The starting design was a nanobody that laid its CDR3 loop along a strand of the target, a bacterial Regulator of ribonuclease activity B domain-containing protein. Every structure here was predicted, and every effect on binding came from the model's score for the interface, with nothing measured.

Target sequence: METNKASIDATYSQMQQDGWDTSSPLQWGFFFIAKAEEDLMGIYSELVDHDYVVQNVHQDDEGDWTLFVSKTEVLAADKLARRCSAFNELAEAYGAFFDGWDVERLQADEAEQVH

Starting nanobody sequence: EVQLVESGGGLVQPGGSLRLSCAASGRTSSIRLMAWYRQAPGKGRELVAGIRSSGRTKYADSVKGRFTISRDNAKNTLYLQMNSLRPEDTAVYYCVASSRFGNSDSVFGGSTNDYWGQGTLVTVSS

The predicted pose of the binder on its target:
Amino acid sequence: METNKASIDATYSQMQQDGWDTSSPLQWGFFFIAKAEEDLMGIYSELVDHDYVVQNVHQDDEGDWTLFVSKTEVLAADKLARRCSAFNELAEAYGAFFDGWDVERLQADEAEQVH
Amino acid sequence: EVQLVESGGGLVQPGGSLRLSCAASGRTSSIRLMAWYRQAPGKGRELVAGIRSSGRTKYADSVKGRFTISRDNAKNTLYLQMNSLRPEDTAVYYCVASSRFGNSDSVFGGSTNDYWGQGTLVTVSS
């Protein structure tokens, strides 16, 4: 994945304009693609001790495997940029591809519990 | 907060075409992704097609080449053009809108935090 700090900053600005609290815990998702499931399991094995949760592993009709992991955390824009660089390197080490990230707000009752 | 209203479903013969519409209203500036999901009798909901605010699209393999997703941002309306319809396409079709941000091509809705329409029935039968 191409890592672009300016694009990340623009996205954070849009999140804030839409009323998101970017300084609070959010659910961050990260996606890896590989030709072999074993490569994704290697990536997950390196992430398991850092509180990542596997949300999905699947193979598409073209034979590509996708790993979707998530973590609920506070993540500033510069830290996300460094995370993406680290994940590009991790994916490359396993012959995989880092497909990028997404983020969503916590469910209302989860957000209330973060007092 | 966001209201989604689907239309355009109905009964059609195999090989026919339908165009589904989904009008979004309310706090639509927060929508970053819209998608069509469908649910056949006795099955779970599945992604049919999605479109991100960037214009990037994704299609289920079963509909590639037959269905086209599009979005009119000025009207806050999502469309699904369905051509060469098959009996297997029979389902309730749902419009989904998500406020998620990100750059991955792998996510096209389906969360409990997404907004869902009430659905429109498409029946493909002789």

With each chain numbered sequentially, binder F101 made a backbone hydrogen bond with target V103, and binder N103 and S104 did likewise with target W101. The binder's R32 formed a salt bridge with target D18, and its R100 with target D102 and E104, while its S106 and V107 rested against target F31.

The first variant combined S30R in CDR1 with G102W in CDR3. Binder S30 had no stable target contact, and G102 only grazed target W101 and D102. The pair was inferior to the start by the score, and the model could not place it with confidence. Tryptophan may have crowded the loop or restricted its backbone, but neither substitution was tested alone.

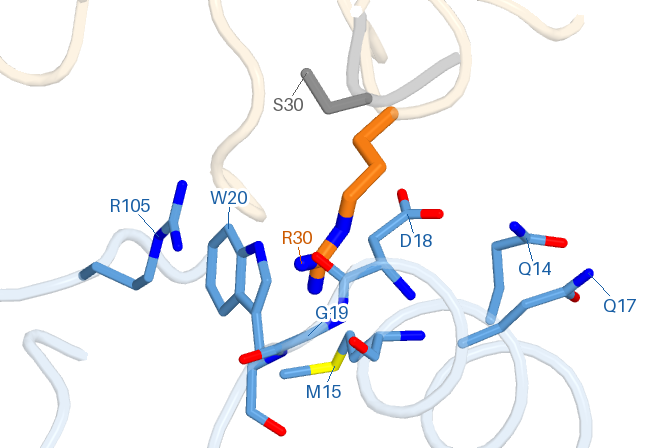
S30R laid onto the earlier pose near target D18, W20 and R105, with the old side chain gray, the new one orange and target residues blue. Only one of the repeated predictions is pictured each time, with dashes for its possible hydrogen bonds; the text goes by what most predictions agree on, which may be fewer bonds.

F101T replaced a CDR3 ring that lay against target T11, Q14, M15 and D18 on a helix, and W20 just beyond it. By the score, this variant was inferior to the start. No reliable pose emerged, but threonine was probably too small and polar to cover the surface that the ring had buried.

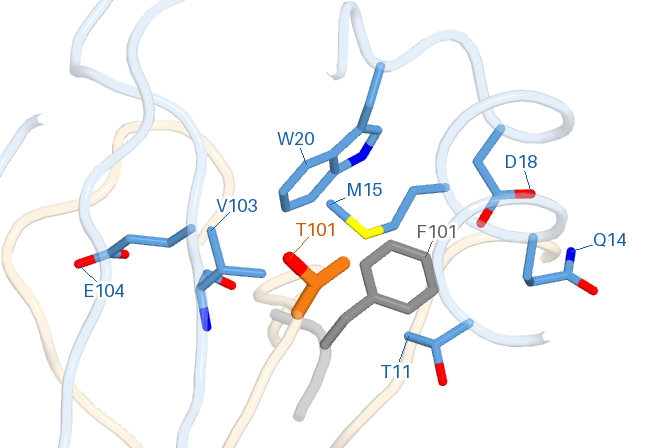
F101T laid onto the earlier pose, among target T11, Q14, M15, D18 and W20.

S30Y put an aromatic side chain at the CDR1 position where serine had lacked a steady partner. The variant scored about level with the start and was not kept. The pose shifted and the tyrosine brushed target D18 and R105, apparently too lightly to matter.

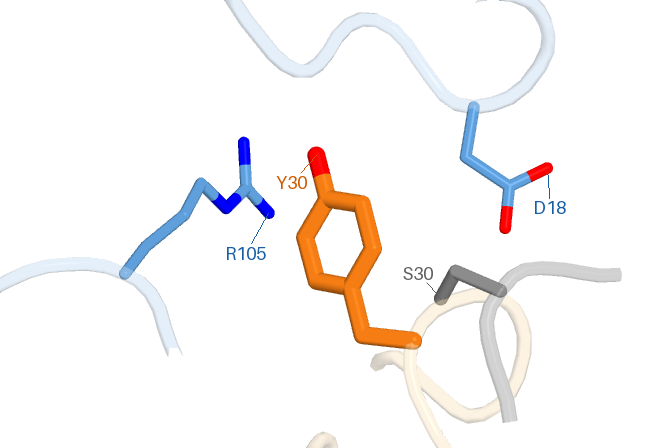
S30Y beside target D18 and R105.

V107N exchanged a CDR3 valine, which touched target F31 and D102, for a polar amide. The score was essentially unchanged, so the start remained the best design so far. In an altered pose, the asparagine kept both contacts, reached target F68 and hydrogen-bonded to D102. The cost of stripping water from the amide may have offset these gains.

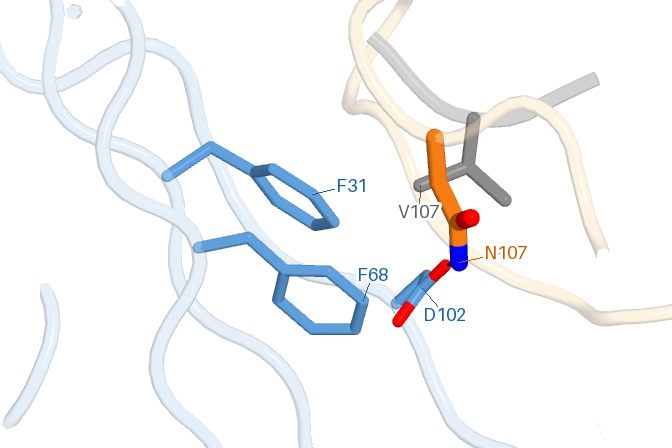
V107N with target F31, F68 and D102.

Another variant paired S104D with V107Y. Binder S104 had lain against target F31, G100 and W101 and hydrogen-bonded to D99, while V107 had met target F31 and D102. This too was comparable to the start by the score and was set aside. The binder moved, leaving the aspartate without a steady partner and the tyrosine against target F31 and H58. Binder S106 lost its hydrogen bond to target D99, and binder N113 gained one to target Q107, so gains and losses may have cancelled.

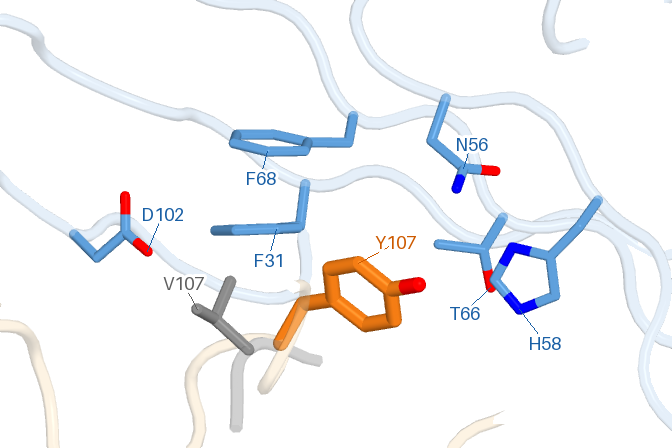
V107Y with target F31, H58, F68 and D102.

N103I changed a CDR3 asparagine that held target W101 through packing and through both backbone and side-chain hydrogen bonds. The score rated it inferior to the start. Its placement was uncertain, but an isoleucine side chain cannot form hydrogen bonds, which plausibly cost the loop part of its hold on the strand.

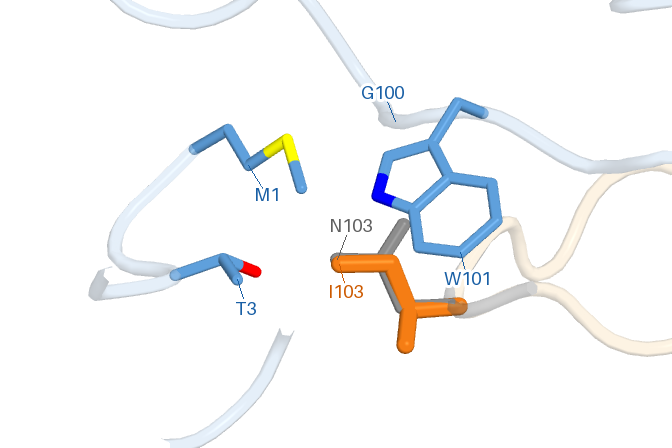
N103I near target M1, T3, G100 and W101.

S99E and G110V were made together in CDR3, where S99 had only skimmed target W20 and G110 had no consistent contact. The variant was superior by the score and became the best design so far. The pose shifted, with the glutamate forming a salt bridge to target R105 and the valine lightly touching target N56 and F68. The charge pair is an appealing explanation, although the effects of the two substitutions could not be separated.

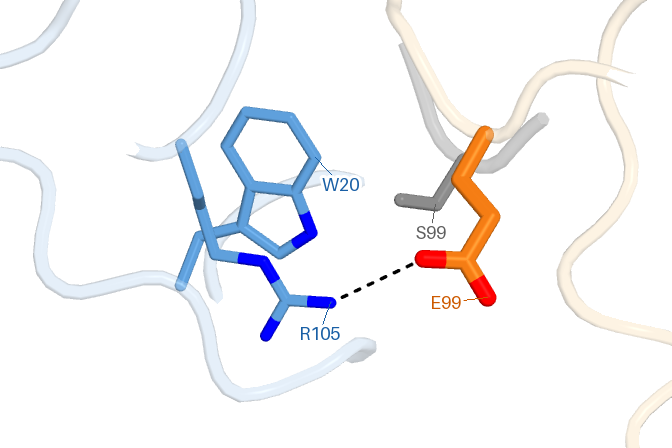
S99E beside target W20 and R105.

On that background, V107G removed a side chain that no longer had a steady target contact. It proved superior by the score and was carried forward. The glycine sat lightly against target F31 and D102. Binder S104 now packed against target D99 and moved its hydrogen bond from that residue to target D102, while binder N113 lost a bond to the backbone of target R105. Glycine's flexibility may have let the neighbouring residues settle more favorably.

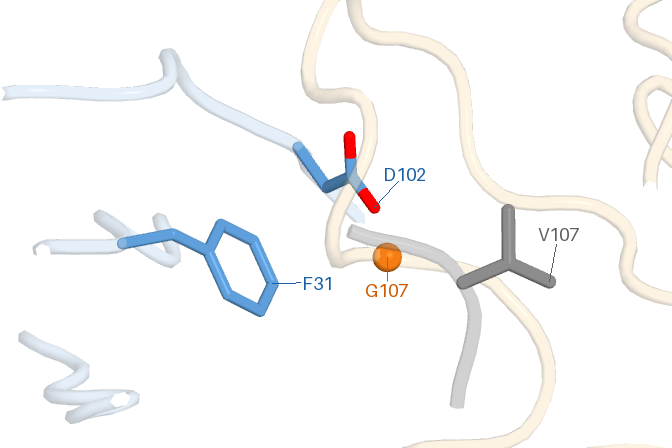
V107G with target F31 and D102.

S104T added a methyl group to the serine that now nestled against target F31, D99 and G100 and bonded to D102. The result was inferior by the score to the best design so far. Threonine contacted target F31, G100 and W101 and bonded to D99 instead, and binder R52 in CDR2 lost its salt bridge to target D102. The extra bulk probably disturbed the polar contacts around that aspartate.

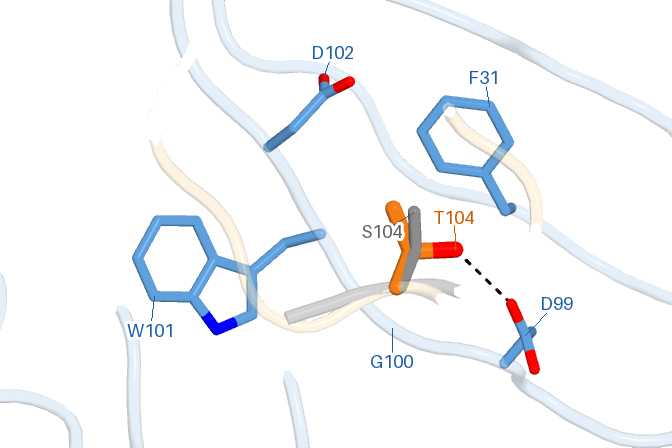
S104T among target F31, D99, G100, W101 and D102.

R100S shortened the CDR3 arginine that paired with target D102 and stretched across V103 and E104. By the score, it was inferior. The serine made only glancing contact with target W20, V103 and E104, and in the shifted pose binder R27 replaced R32 as the partner of target D18. Arginine's reach and positive charge likely both suited this acidic strand.

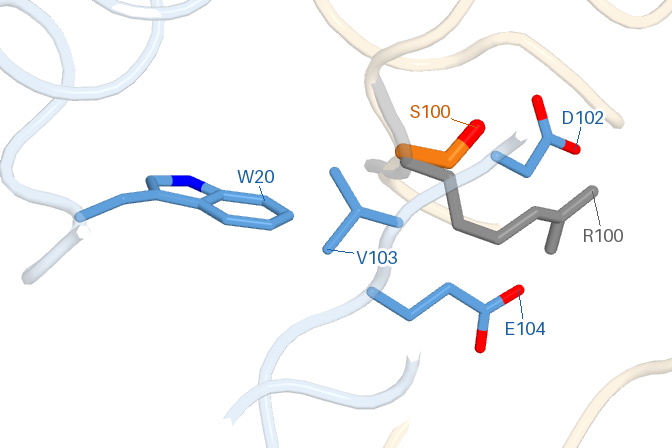
R100S near target W20, D102, V103 and E104.

R27Q was combined with S104N. Binder R27 in CDR1 had no lasting target contact, whereas S104 touched target F31, D99 and G100 and bonded to D102. The combination scored as inferior. The glutamine found no steady partner, and the asparagine kept the packing but bonded to the backbone of target W101. As with threonine, the bridge from binder R52 to target D102 disappeared, which suggests that position 104 was responsible without excluding a part for R27Q.

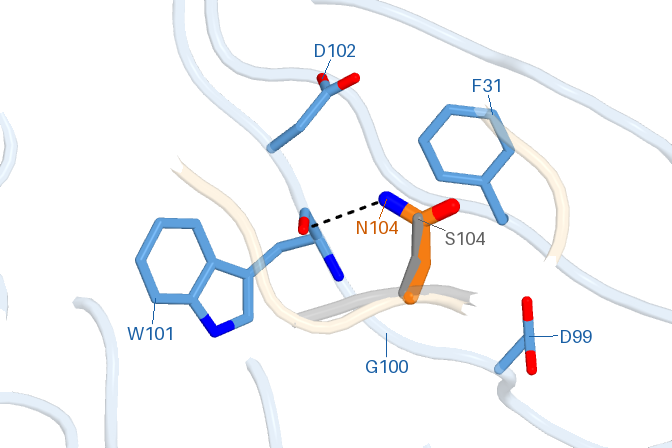
S104N with target F31, D99, G100, W101 and D102.

S111A removed a CDR3 hydroxyl that hydrogen-bonded to target E104. This variant was superior by the score, and the substitution joined S99E, G110V and V107G. The alanine had no stable target contact, so the contacts do not explain the gain, though the hydrogen bond was evidently dispensable in the model.

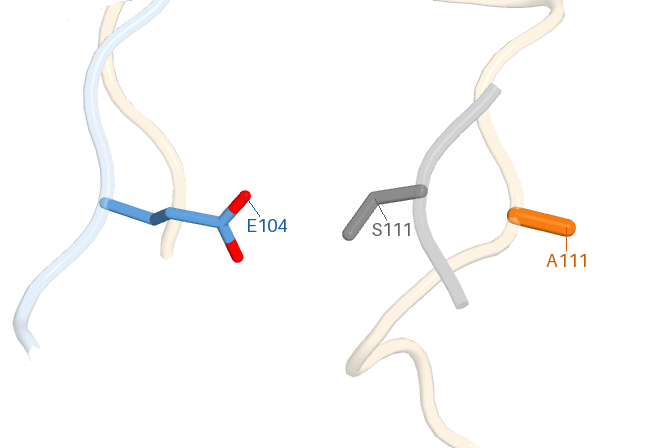
S111A beside target E104.

N103T and D105N came next, as a pair. Binder N103 had packed and hydrogen-bonded with target W101, and binder D105 had bonded through its backbone to target D99 while holding a like charge near it. The variant was far inferior by the score to the best design so far. Both positions kept their hydrogen bonds, and the repulsion was gone. Elsewhere, binder V110 lost the packing it had by then made against target F31 and F68, and binder R27 approached the similarly charged target R105, whose backbone gained a bond from binder N113. A change in loop shape may have been to blame, but it cannot be assigned to either substitution.

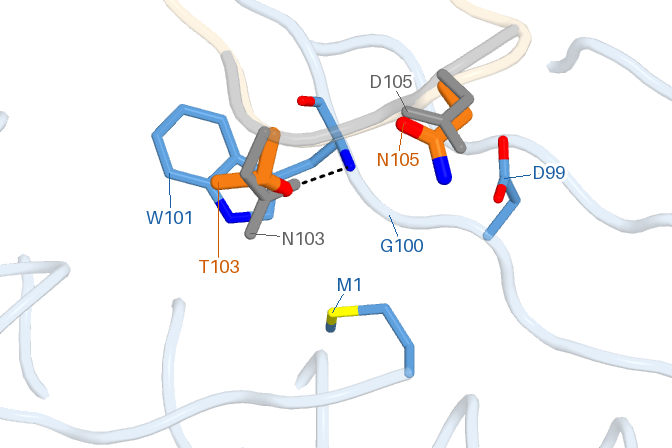
N103T and D105N with target M1, D99, G100 and W101.

D105L alone replaced the same aspartate, with its backbone bond and like charge at target D99. The score placed it as inferior. Leucine preserved the bond and removed the repulsion, so the contacts offer no explanation. Aspartate may have helped shape the loop, which would fit both variants that replaced it.

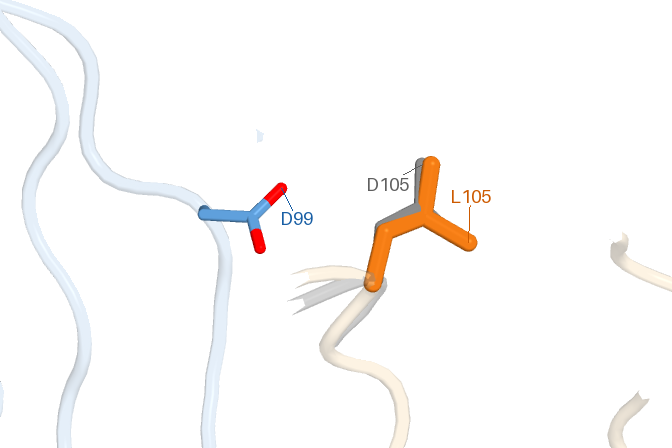
D105L beside target D99.

S106V altered a CDR3 serine that leaned on target F31 and bonded to target D99 through both backbone and side chain. It was far inferior by the score. Valine kept the backbone bond and extended the packing to target I33, T66 and D99, but the hydroxyl's bond was lost. Binder S104 also switched its bond from target D102 back to D99. Added nonpolar contact, and relief of a repulsion between binder E46 and target D61, apparently could not make up for the disrupted polar network.

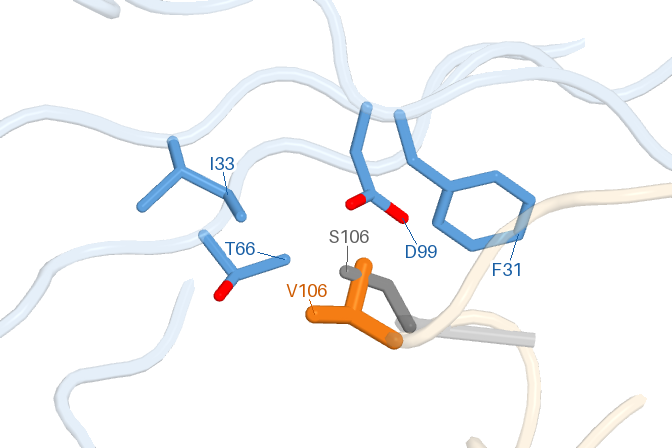
S106V among target F31, I33, T66 and D99.

The best design overall carried S99E, V107G, G110V and S111A. It was far superior to the start by the score, and its interface was predicted with confidence.

Final nanobody sequence: EVQLVESGGGLVQPGGSLRLSCAASGRTSSIRLMAWYRQAPGKGRELVAGIRSSGRTKYADSVKGRFTISRDNAKNTLYLQMNSLRPEDTAVYYCVASERFGNSDSGFGVATNDYWGQGTLVTVSS

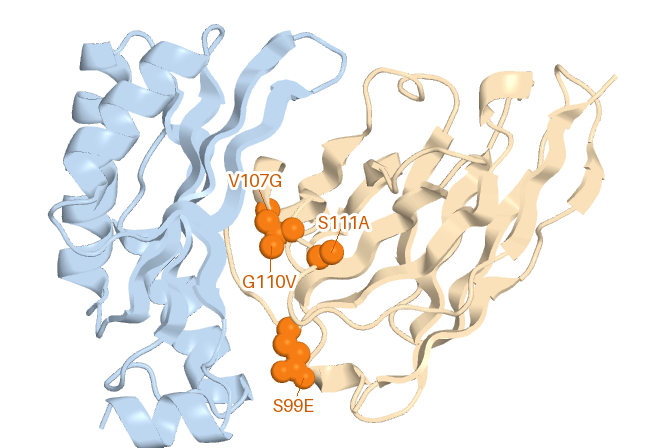
The whole final complex, with the target pale blue, the binder pale orange and side chains that differ from the start as orange spheres.

Against this target, the predictions favored a CDR3 whose backbone paired with target W101 and V103, with an aromatic ring at binder position 101 covering the helix and an asparagine at 103 holding target W101. They preferred small hydroxyl side chains at binder 104 and 106, where serines lay against target F31 and bonded to D102 and D99 respectively. Complementary charges surrounded this core: binder R100 and R52 at target D102, binder R32 at target D18, and binder E99 at target R105. Further along the loop, they favored glycine at 107 and alanine at 111, with the valine at 110, tested only alongside E99, against target F31 and F68.

The predictions argued against shrinking binder F101 or R100, enlarging S104 or S106, and replacing N103 or D105, even though D105 sat near a like charge. They gave no support to a larger residue at binder 30, and extra contacts alone were a poor guide to predicted binding.